# Reshaping a nanobody's interface with a phage connector protein

The target was the phage head-tail connector protein from Bacillales.

Target sequence: MNLQELKIRLKINDSSQDEKLEVDLEDAISYVQEYCHNDFKEGFPSTVKRAIALIVKSMNENSNVSSQSLGDMSKSFFEGATMKEAHCYLKSYRKARFL

Starting nanobody, numbered sequentially along its chain: AVQLQASGGGFVQPGGSLRLSCAASGFYFFLRSMGWFRQAPGKEREFVSAISWDGGSTYYADSVKGRFTISRDNSKNTVYLQMNSLRAEDTATYYCARLKIVNIGGRISLSDVSVWGQGTQVTVSS

A model of the two together, with the target as the first chain:
Amino acid sequence: MNLQELKIRLKINDSSQDEKLEVDLEDAISYVQEYCHNDFKEGFPSTVKRAIALIVKSMNENSNVSSQSLGDMSKSFFEGATMKEAHCYLKSYRKARFL
Amino acid sequence: AVQLQASGGGFVQPGGSLRLSCAASGFYFFLRSMGWFRQAPGKEREFVSAISWDGGSTYYADSVKGRFTISRDNSKNTVYLQMNSLRAEDTATYYCARLKIVNIGGRISLSDVSVWGQGTQVTVSS
């Protein structure tokens, strides 16, 4: 999944935030791969791409949270409706962990 | 801009201890796995330790297991490496790194690094 696909899914039509979105996309992809225990070498399924886009959307929804209160930011981020929806899409893609 | 600033290196005698810190900015630190690598003069950079985004999994090179402890404080955007029982062979420049992925099995290598920090020198000498 790349920046252009992300922008289409989020209906972003300009380039004013491209540098920030590229960083946010990389963070979201990394989280999804670790959450699923799967690097998706064969490519991201469309449902997983939807979840990645929702995670980036959730980052934008939490942009007003103080970075000095990262514990609070972390909790509100994961408890939000957008992140819960993203996790619903990812649930069936989680591989079993080997401990 | 994405930045990783490592600090806490220094000069220490064998058997001594140091704590390295790496302050991160420009990305969502609490979503990202982090690691430490090192490079001794004349040698290739090698993996030392890694920690998952939530701190739930930690990984160590065999040469440092039982002596080094990786930890993170997501409220301070900081990852730490506590180095105990230091030996001369631990002398190296230590690099903080943001990782692409952990938790899928396999060895952690240089190809798993997405961003390198500046190094901090650790010298273990009598």
């Amino acid at each position: 999944m790349n920046l252009q696909e992300l922008k289409i899914r989020l209906k972003i039509n300009d380039s004013s935030q491209d540098e920030k979105l590229e960083v946010d996309l990389e963070d979201a992809i990394s989280y999804v791969q670790e959450y699923c225990h799967n690097d998706f070498k064969e490519g991201f399924p469309s449902t997983v791409k939807r979840a990645i886009a929702l995670i980036v959307k959730s980052m934008n929804e939490n942009s007003n949270v103080s970075s000095q209160s990262l514990g609070d930011m972390s909790k509100s981020f994961f408890e939000g409706a957008t992140m819960k929806e993203a996790h619903c899409y990812l649930k069936s893609y989680r591989k079993a962990r080997f401990l | 801009a994405v930045q990783l600033q490592a600090s806490g290196g220094g000069f220490v005698q064998p058997g001594g201890s140091l704590r390295l810190s790496c302050a991160a900015s420009g990305f969502y630190f609490f979503l990202r796995s982090m690691g430490w690598f090192r490079q001794a003069p004349g040698k290739e950079r090698e993996f030392v330790s890694a920690i998952s985004w939530d701190g739930g999994s930690t990984y160590y090179a065999d040469s440092v297991k039982g002596r080094f402890t990786i930890s993170r404080d997501n409220s301070k955007n900081t990852v730490y490496l506590q180095m105990n029982s230091l030996r001369a062979e631990d002398t190296a420049t230590y690099y903080c790194a943001r990782l692409k992925i952990v938790n899928i099995g396999g060895r952690i290598s240089l190809s798993d690094v997405s961003v390198w920090g500046q190094g901090t020198q650790v010298t273990v000498s009598s």

All structures and shifts in binding described here came from computation, not measurement.

## The CDR loops and the target surface from E26 to D39

The first variant changed the binder's R to S at position 32, in CDR1. The arginine formed salt bridges with target E26 and D27 and a hydrogen bond with S30. Predicted binding was greatly diminished relative to the starting design. The variant could not be placed reliably on the target, perhaps because serine has neither the reach nor the charge to pair with those acids.

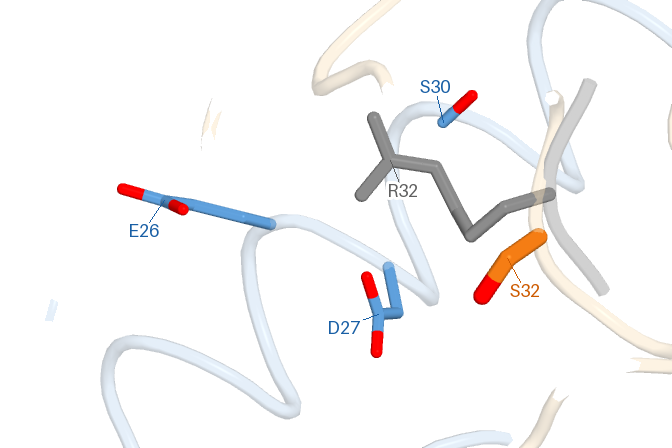
R to S at position 32, with the old side chain in gray, the new one in orange, and target E26, D27 and S30 in blue. The close-ups each come from a single predicted structure, whose polar contacts are dashed; only those that persist from model to model count as bonds in the text.

In CDR3, I to R at position 104 replaced a residue that rested against target H37, N38 and D39. Once arginine was in the sequence, predicted affinity was much lower. It formed a salt bridge with D39, but the packing disappeared, as did the contact of binder V2 with target V23. The charge pair apparently did not repay those losses.

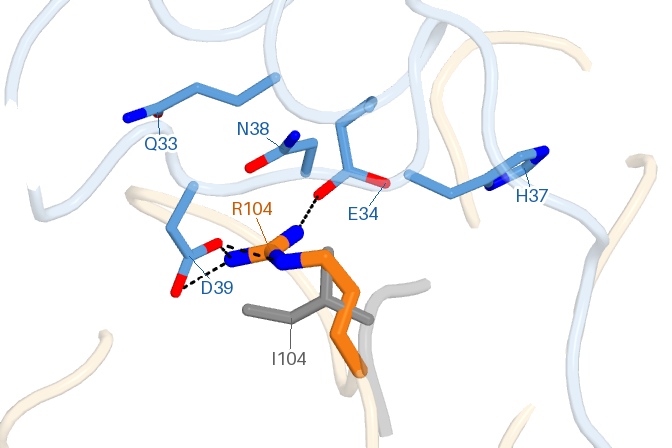
I to R at position 104, with target Q33, E34, H37, N38 and D39.

W to V at position 53 altered CDR2, where the tryptophan lay against target Y31, E34 and F78. In the model, this seemed highly unfavorable to binding. No dependable complex emerged, and valine was probably too small to cover the same surface.

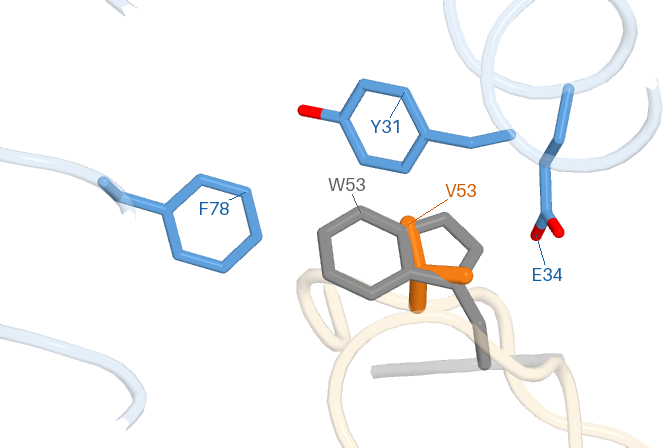
W to V at position 53, with target Y31, E34 and F78.

R to N at position 98 came with N to D at position 103. Binder R98 formed a salt bridge with target E26, while N103 only grazed target E34 and H37. Together, the changes sharply decreased predicted affinity, leaving the new contacts uncertain. Both made CDR3 more negative beside an acidic surface, a plausible cause, though neither was tested alone.

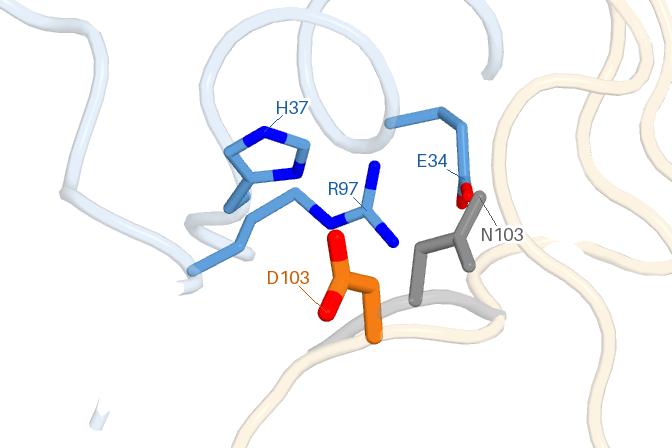
N to D at position 103, with target E34, H37 and R97.

## CDR1, CDR2 and the patch around target Y31

Y to F at position 28 was evaluated with L to G at position 31. Binder Y28 touched target M59 and M73 and hydrogen-bonded to the M59 backbone, while its own backbone bonded to D27. Binder L31 nestled against target Y31, F77 and F78. This variant was predicted to bind far more weakly than the best design so far. Its placement was uncertain, and losing either the tyrosine hydroxyl or the leucine side chain could have contributed.

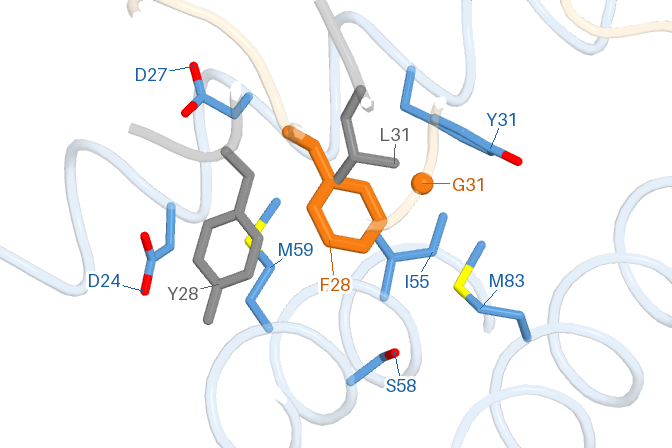
Y to F at position 28 and L to G at position 31, with target D24, D27, Y31, I55, S58, M59 and M83.

W to A at position 53 was examined next, again replacing the ring beside target Y31, E34 and F78. Computed binding was greatly diminished. Alanine merely brushed E34, and binder I101 also lost its packing there. As with valine, a small side chain seemed unable to stand in for the broad ring.

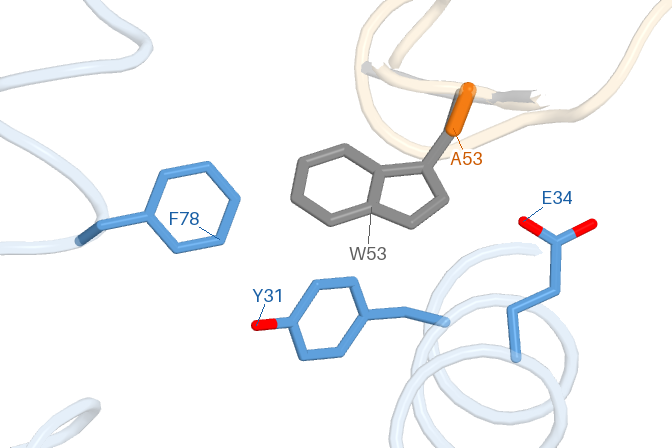
W to A at position 53, with target Y31, E34 and F78.

L to N at position 31 changed only the leucine that met target Y31, F77 and F78. With asparagine in place, expected affinity was far lower. The model gave no trustworthy arrangement, but a polar amide would likely pay a price for leaving water to sit among aromatic rings.

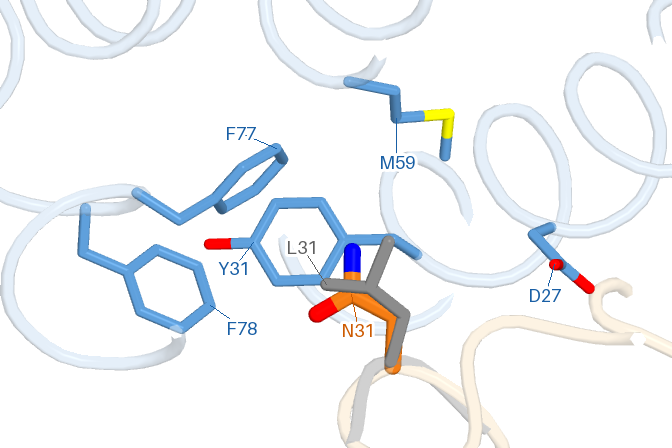
L to N at position 31, overlaid on the earlier design's pose, with target D27, Y31, M59, F77 and F78.

S to N at position 33 replaced a serine that hydrogen-bonded to target E34. The change appeared strongly unfavorable to predicted binding, and the new contacts could not be established. Asparagine can also donate hydrogen bonds, so its extra bulk may have been the problem.

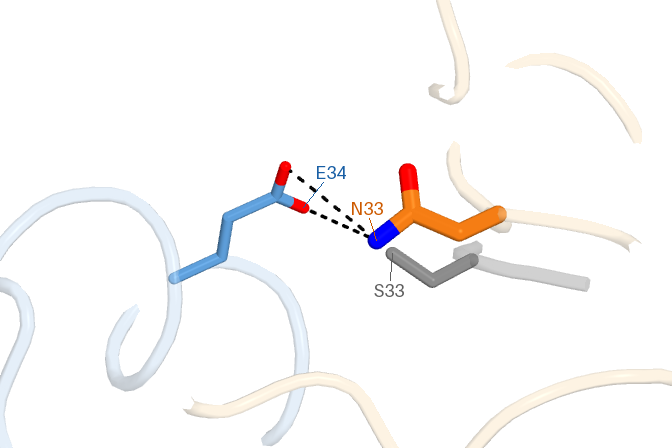
S to N at position 33, with target E34.

F to L at position 27 was paired with L to R at position 31. Binder F27 skimmed target V23 and D27, while L31 sat against target Y31, F77 and F78. The pair greatly decreased computed affinity and yielded no reliable structure. A charge on the aromatic patch was a likely liability, although the change at position 27 may have mattered too.

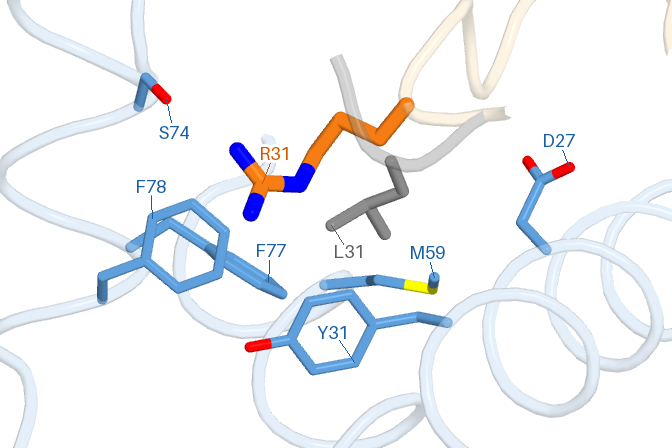
L to R at position 31, overlaid on the earlier design's pose, with target D27, Y31, M59, S74, F77 and F78.

Another variant combined Y to V at position 28 with N to L at position 103. The tyrosine engaged target D27, M59 and M73, and the asparagine lightly touched target E34 and H37. This binder was predicted to bind about as strongly as the best design so far, and it was not kept.

V28 retained the backbone bond to target D27 and the packing on M59, but lost the bond to M59 and the M73 contact. L103 settled against target H37 and D39, while binder I104 lost target N38 and D39, and binder V2 lost target V23. Gains and losses may have cancelled.

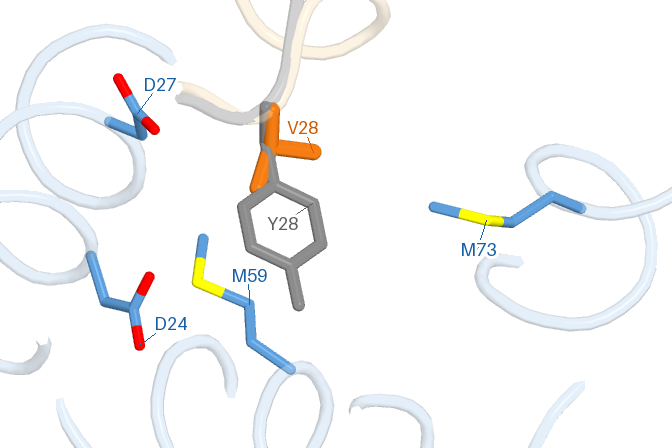
Y to V at position 28, with target D24, D27, M59 and M73.

W to R at position 53 was then examined, at the site facing target Y31, E34 and F78. Predicted binding was severely diminished, with no clear placement. Arginine is large and could in principle pair with E34, so the three substitutions here suggested a need for a broad aromatic surface.

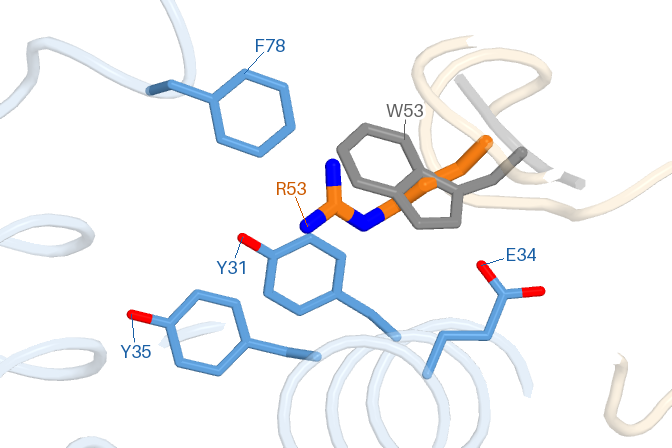
W to R at position 53, with target Y31, E34, Y35 and F78.

## CDR3, CDR1 and the target helix with its adjoining loop

I to Y at position 104 replaced the isoleucine lying on target H37, N38 and D39. Once tyrosine was present, predicted affinity was lower, though the drop was smaller than with arginine. The ring met target H37 and R97 but gave up N38 and D39, suggesting that an aliphatic side chain fitted this loop better.

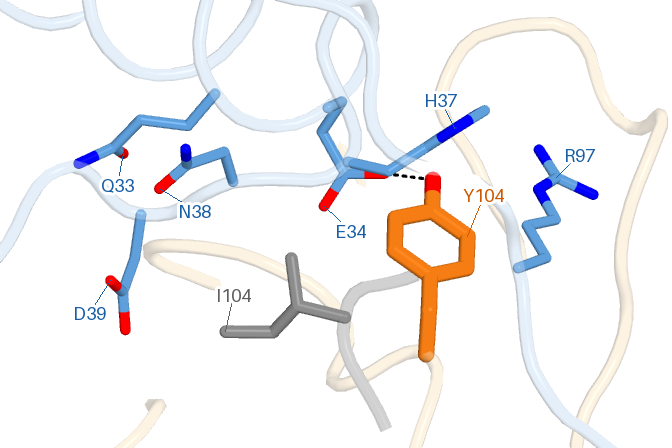
I to Y at position 104, with target Q33, E34, H37, N38, D39 and R97.

R to Y at position 32 revisited the arginine that engaged target E26, D27 and S30. This seemed very unfavorable to modelled binding, and the geometry remained unresolved. Neither a small nor a large neutral residue had substituted for arginine, which pointed to its charge.

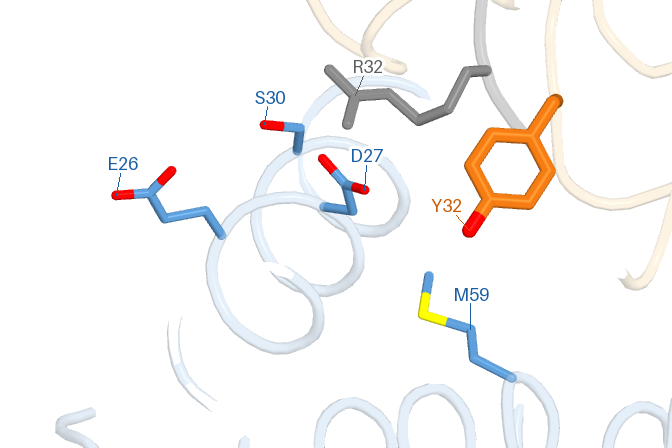
R to Y at position 32, with target E26, D27, S30 and M59.

V to R at position 102 altered a residue whose backbone hydrogen-bonded to target E34. The change decreased predicted affinity steeply, and no credible complex was obtained. Arginine has the same backbone groups, so the known contact did not explain the result.

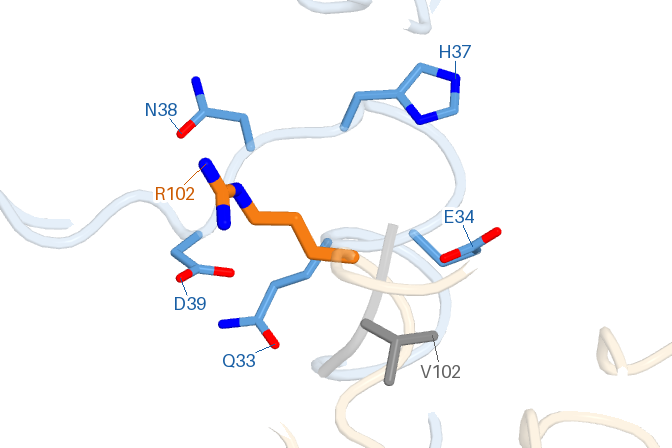
V to R at position 102, with target Q33, E34, H37, N38 and D39.

L to F at position 99 was evaluated at a CDR3 site that only grazed target S30. This binder was predicted to bind more strongly and replaced the starting design as the best design so far. Phenylalanine still hardly reached S30. Elsewhere, binder Y28 gained packing against target D27, and binder W53 lost packing against target E34. The contacts offered no clear explanation, though the ring may have influenced loop shape.

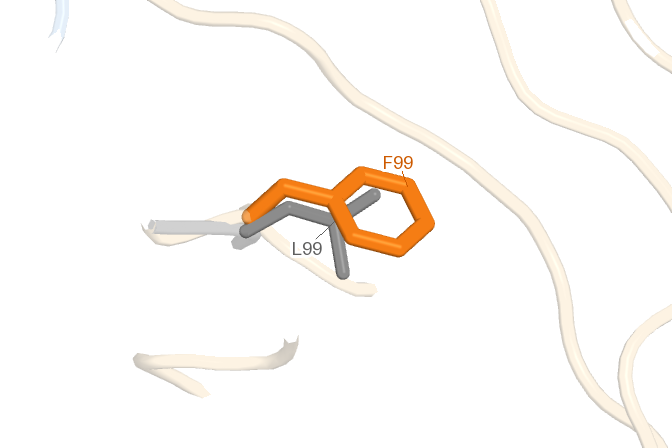
L to F at position 99, with no target residue close enough to be drawn.

## Around target D27 and across the three loops

With F99 carried forward, Y to F at position 28 was combined with W to R at position 53. The tyrosine touched and hydrogen-bonded to target D27 and M59, and the tryptophan lay against target Y31 and F78. Predicted binding was greatly diminished, and the new contacts were uncertain. Arginine at position 53 had already been costly alone, so this revealed little about phenylalanine at position 28.

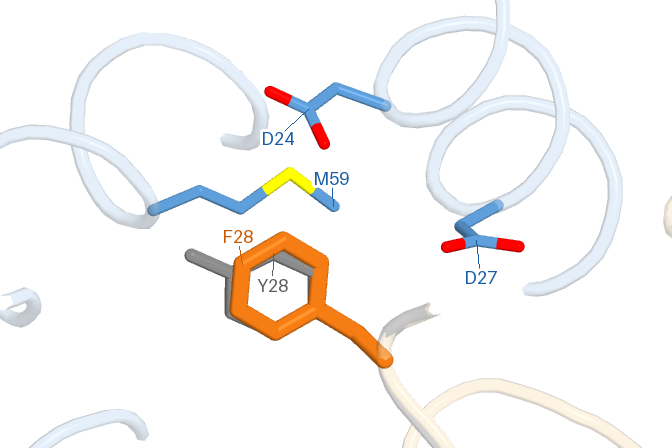
Y to F at position 28, overlaid on the earlier design's pose, with target D24, D27 and M59.

R to F at position 98 replaced an arginine that, in the F99 design, formed salt bridges with target E26 and D27. With this change in the sequence, expected affinity was much lower. No reliable pose was found. Both variants lacking R98 had now fared poorly, consistent with a need for positive charge here.

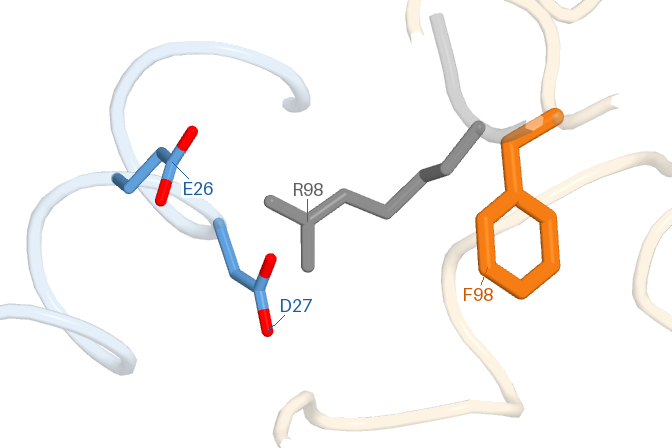
R to F at position 98, with target E26 and D27.

Y to N at position 28 and I to L at position 104 were made together in the F99 design. The tyrosine had packing contacts and hydrogen bonds with target D27 and M59, and the isoleucine touched target H37 and N38. The pair appeared favorable to predicted binding, and both changes were kept.

N28 gave up the bond to the target's M59 backbone but added side-chain hydrogen bonds to D24 and D27, keeping its other contacts. L104 lay against target H37, N38 and D39. Binder N103 also gained backbone and side-chain hydrogen bonds to target H37, and the binder's framework residue S75 met target L70. The amide probably suited the acids, and leucine's different branching may have helped CDR3 settle, but neither change could be credited separately.

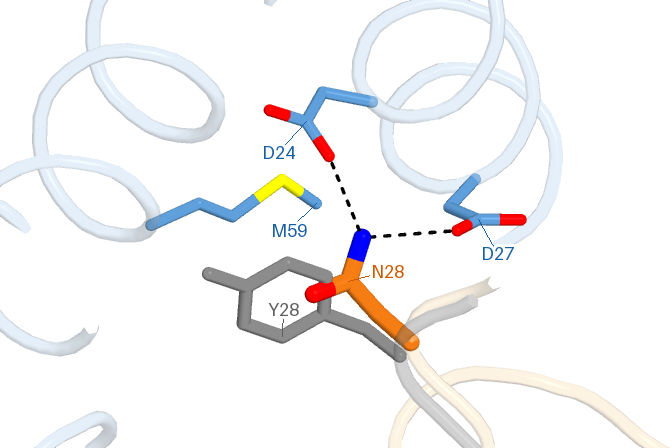
Y to N at position 28, with target D24, D27 and M59.

## The whole interface

The best design overall carried Y to N at position 28, L to F at position 99 and I to L at position 104. It was predicted to bind far more strongly than the starting nanobody, and its interface was modelled with confidence.

Final sequence: AVQLQASGGGFVQPGGSLRLSCAASGFNFFLRSMGWFRQAPGKEREFVSAISWDGGSTYYADSVKGRFTISRDNSKNTVYLQMNSLRAEDTATYYCARFKIVNLGGRISLSDVSVWGQGTQVTVSS

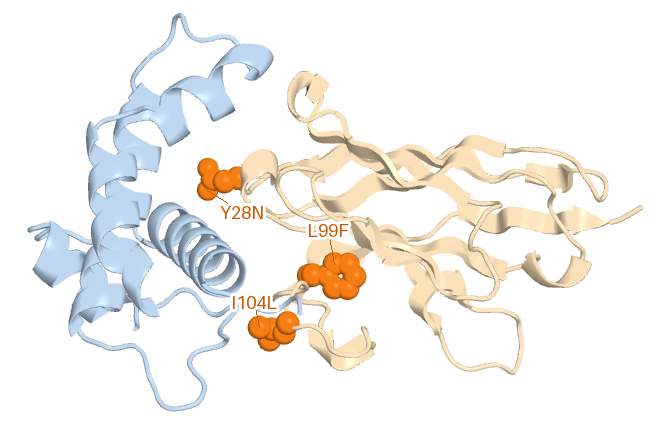
The final complex, with the target in pale blue, the binder in pale orange and the side chains that differ from the start as orange spheres.

The predictions favored a binder that matched each patch of the target with its own chemistry. Arginines at binder positions 32 and 98 paired with target D27 and E26, and a small serine at 33 bonded to target E34. Leucine at 31 and tryptophan at 53, beside the unvaried F30, covered the aromatic patch of target Y31, F77 and F78. Along CDR3, the backbones of K100 and V102 bonded to target S30 and E34, with I101 resting on target Q33 and E34. Around this core, the predictions favored phenylalanine at 99 and the combination of a hydrogen-bonding asparagine at 28 with an aliphatic leucine at 104.

They argued against neutralizing either arginine, putting small or polar residues at binder positions 31 and 53, enlarging S33 to asparagine, or placing tyrosine at 104. They also disfavored arginine at 102 or 104 despite the nearby target acids: even a new salt bridge was no assurance of stronger predicted binding when packing was lost with it.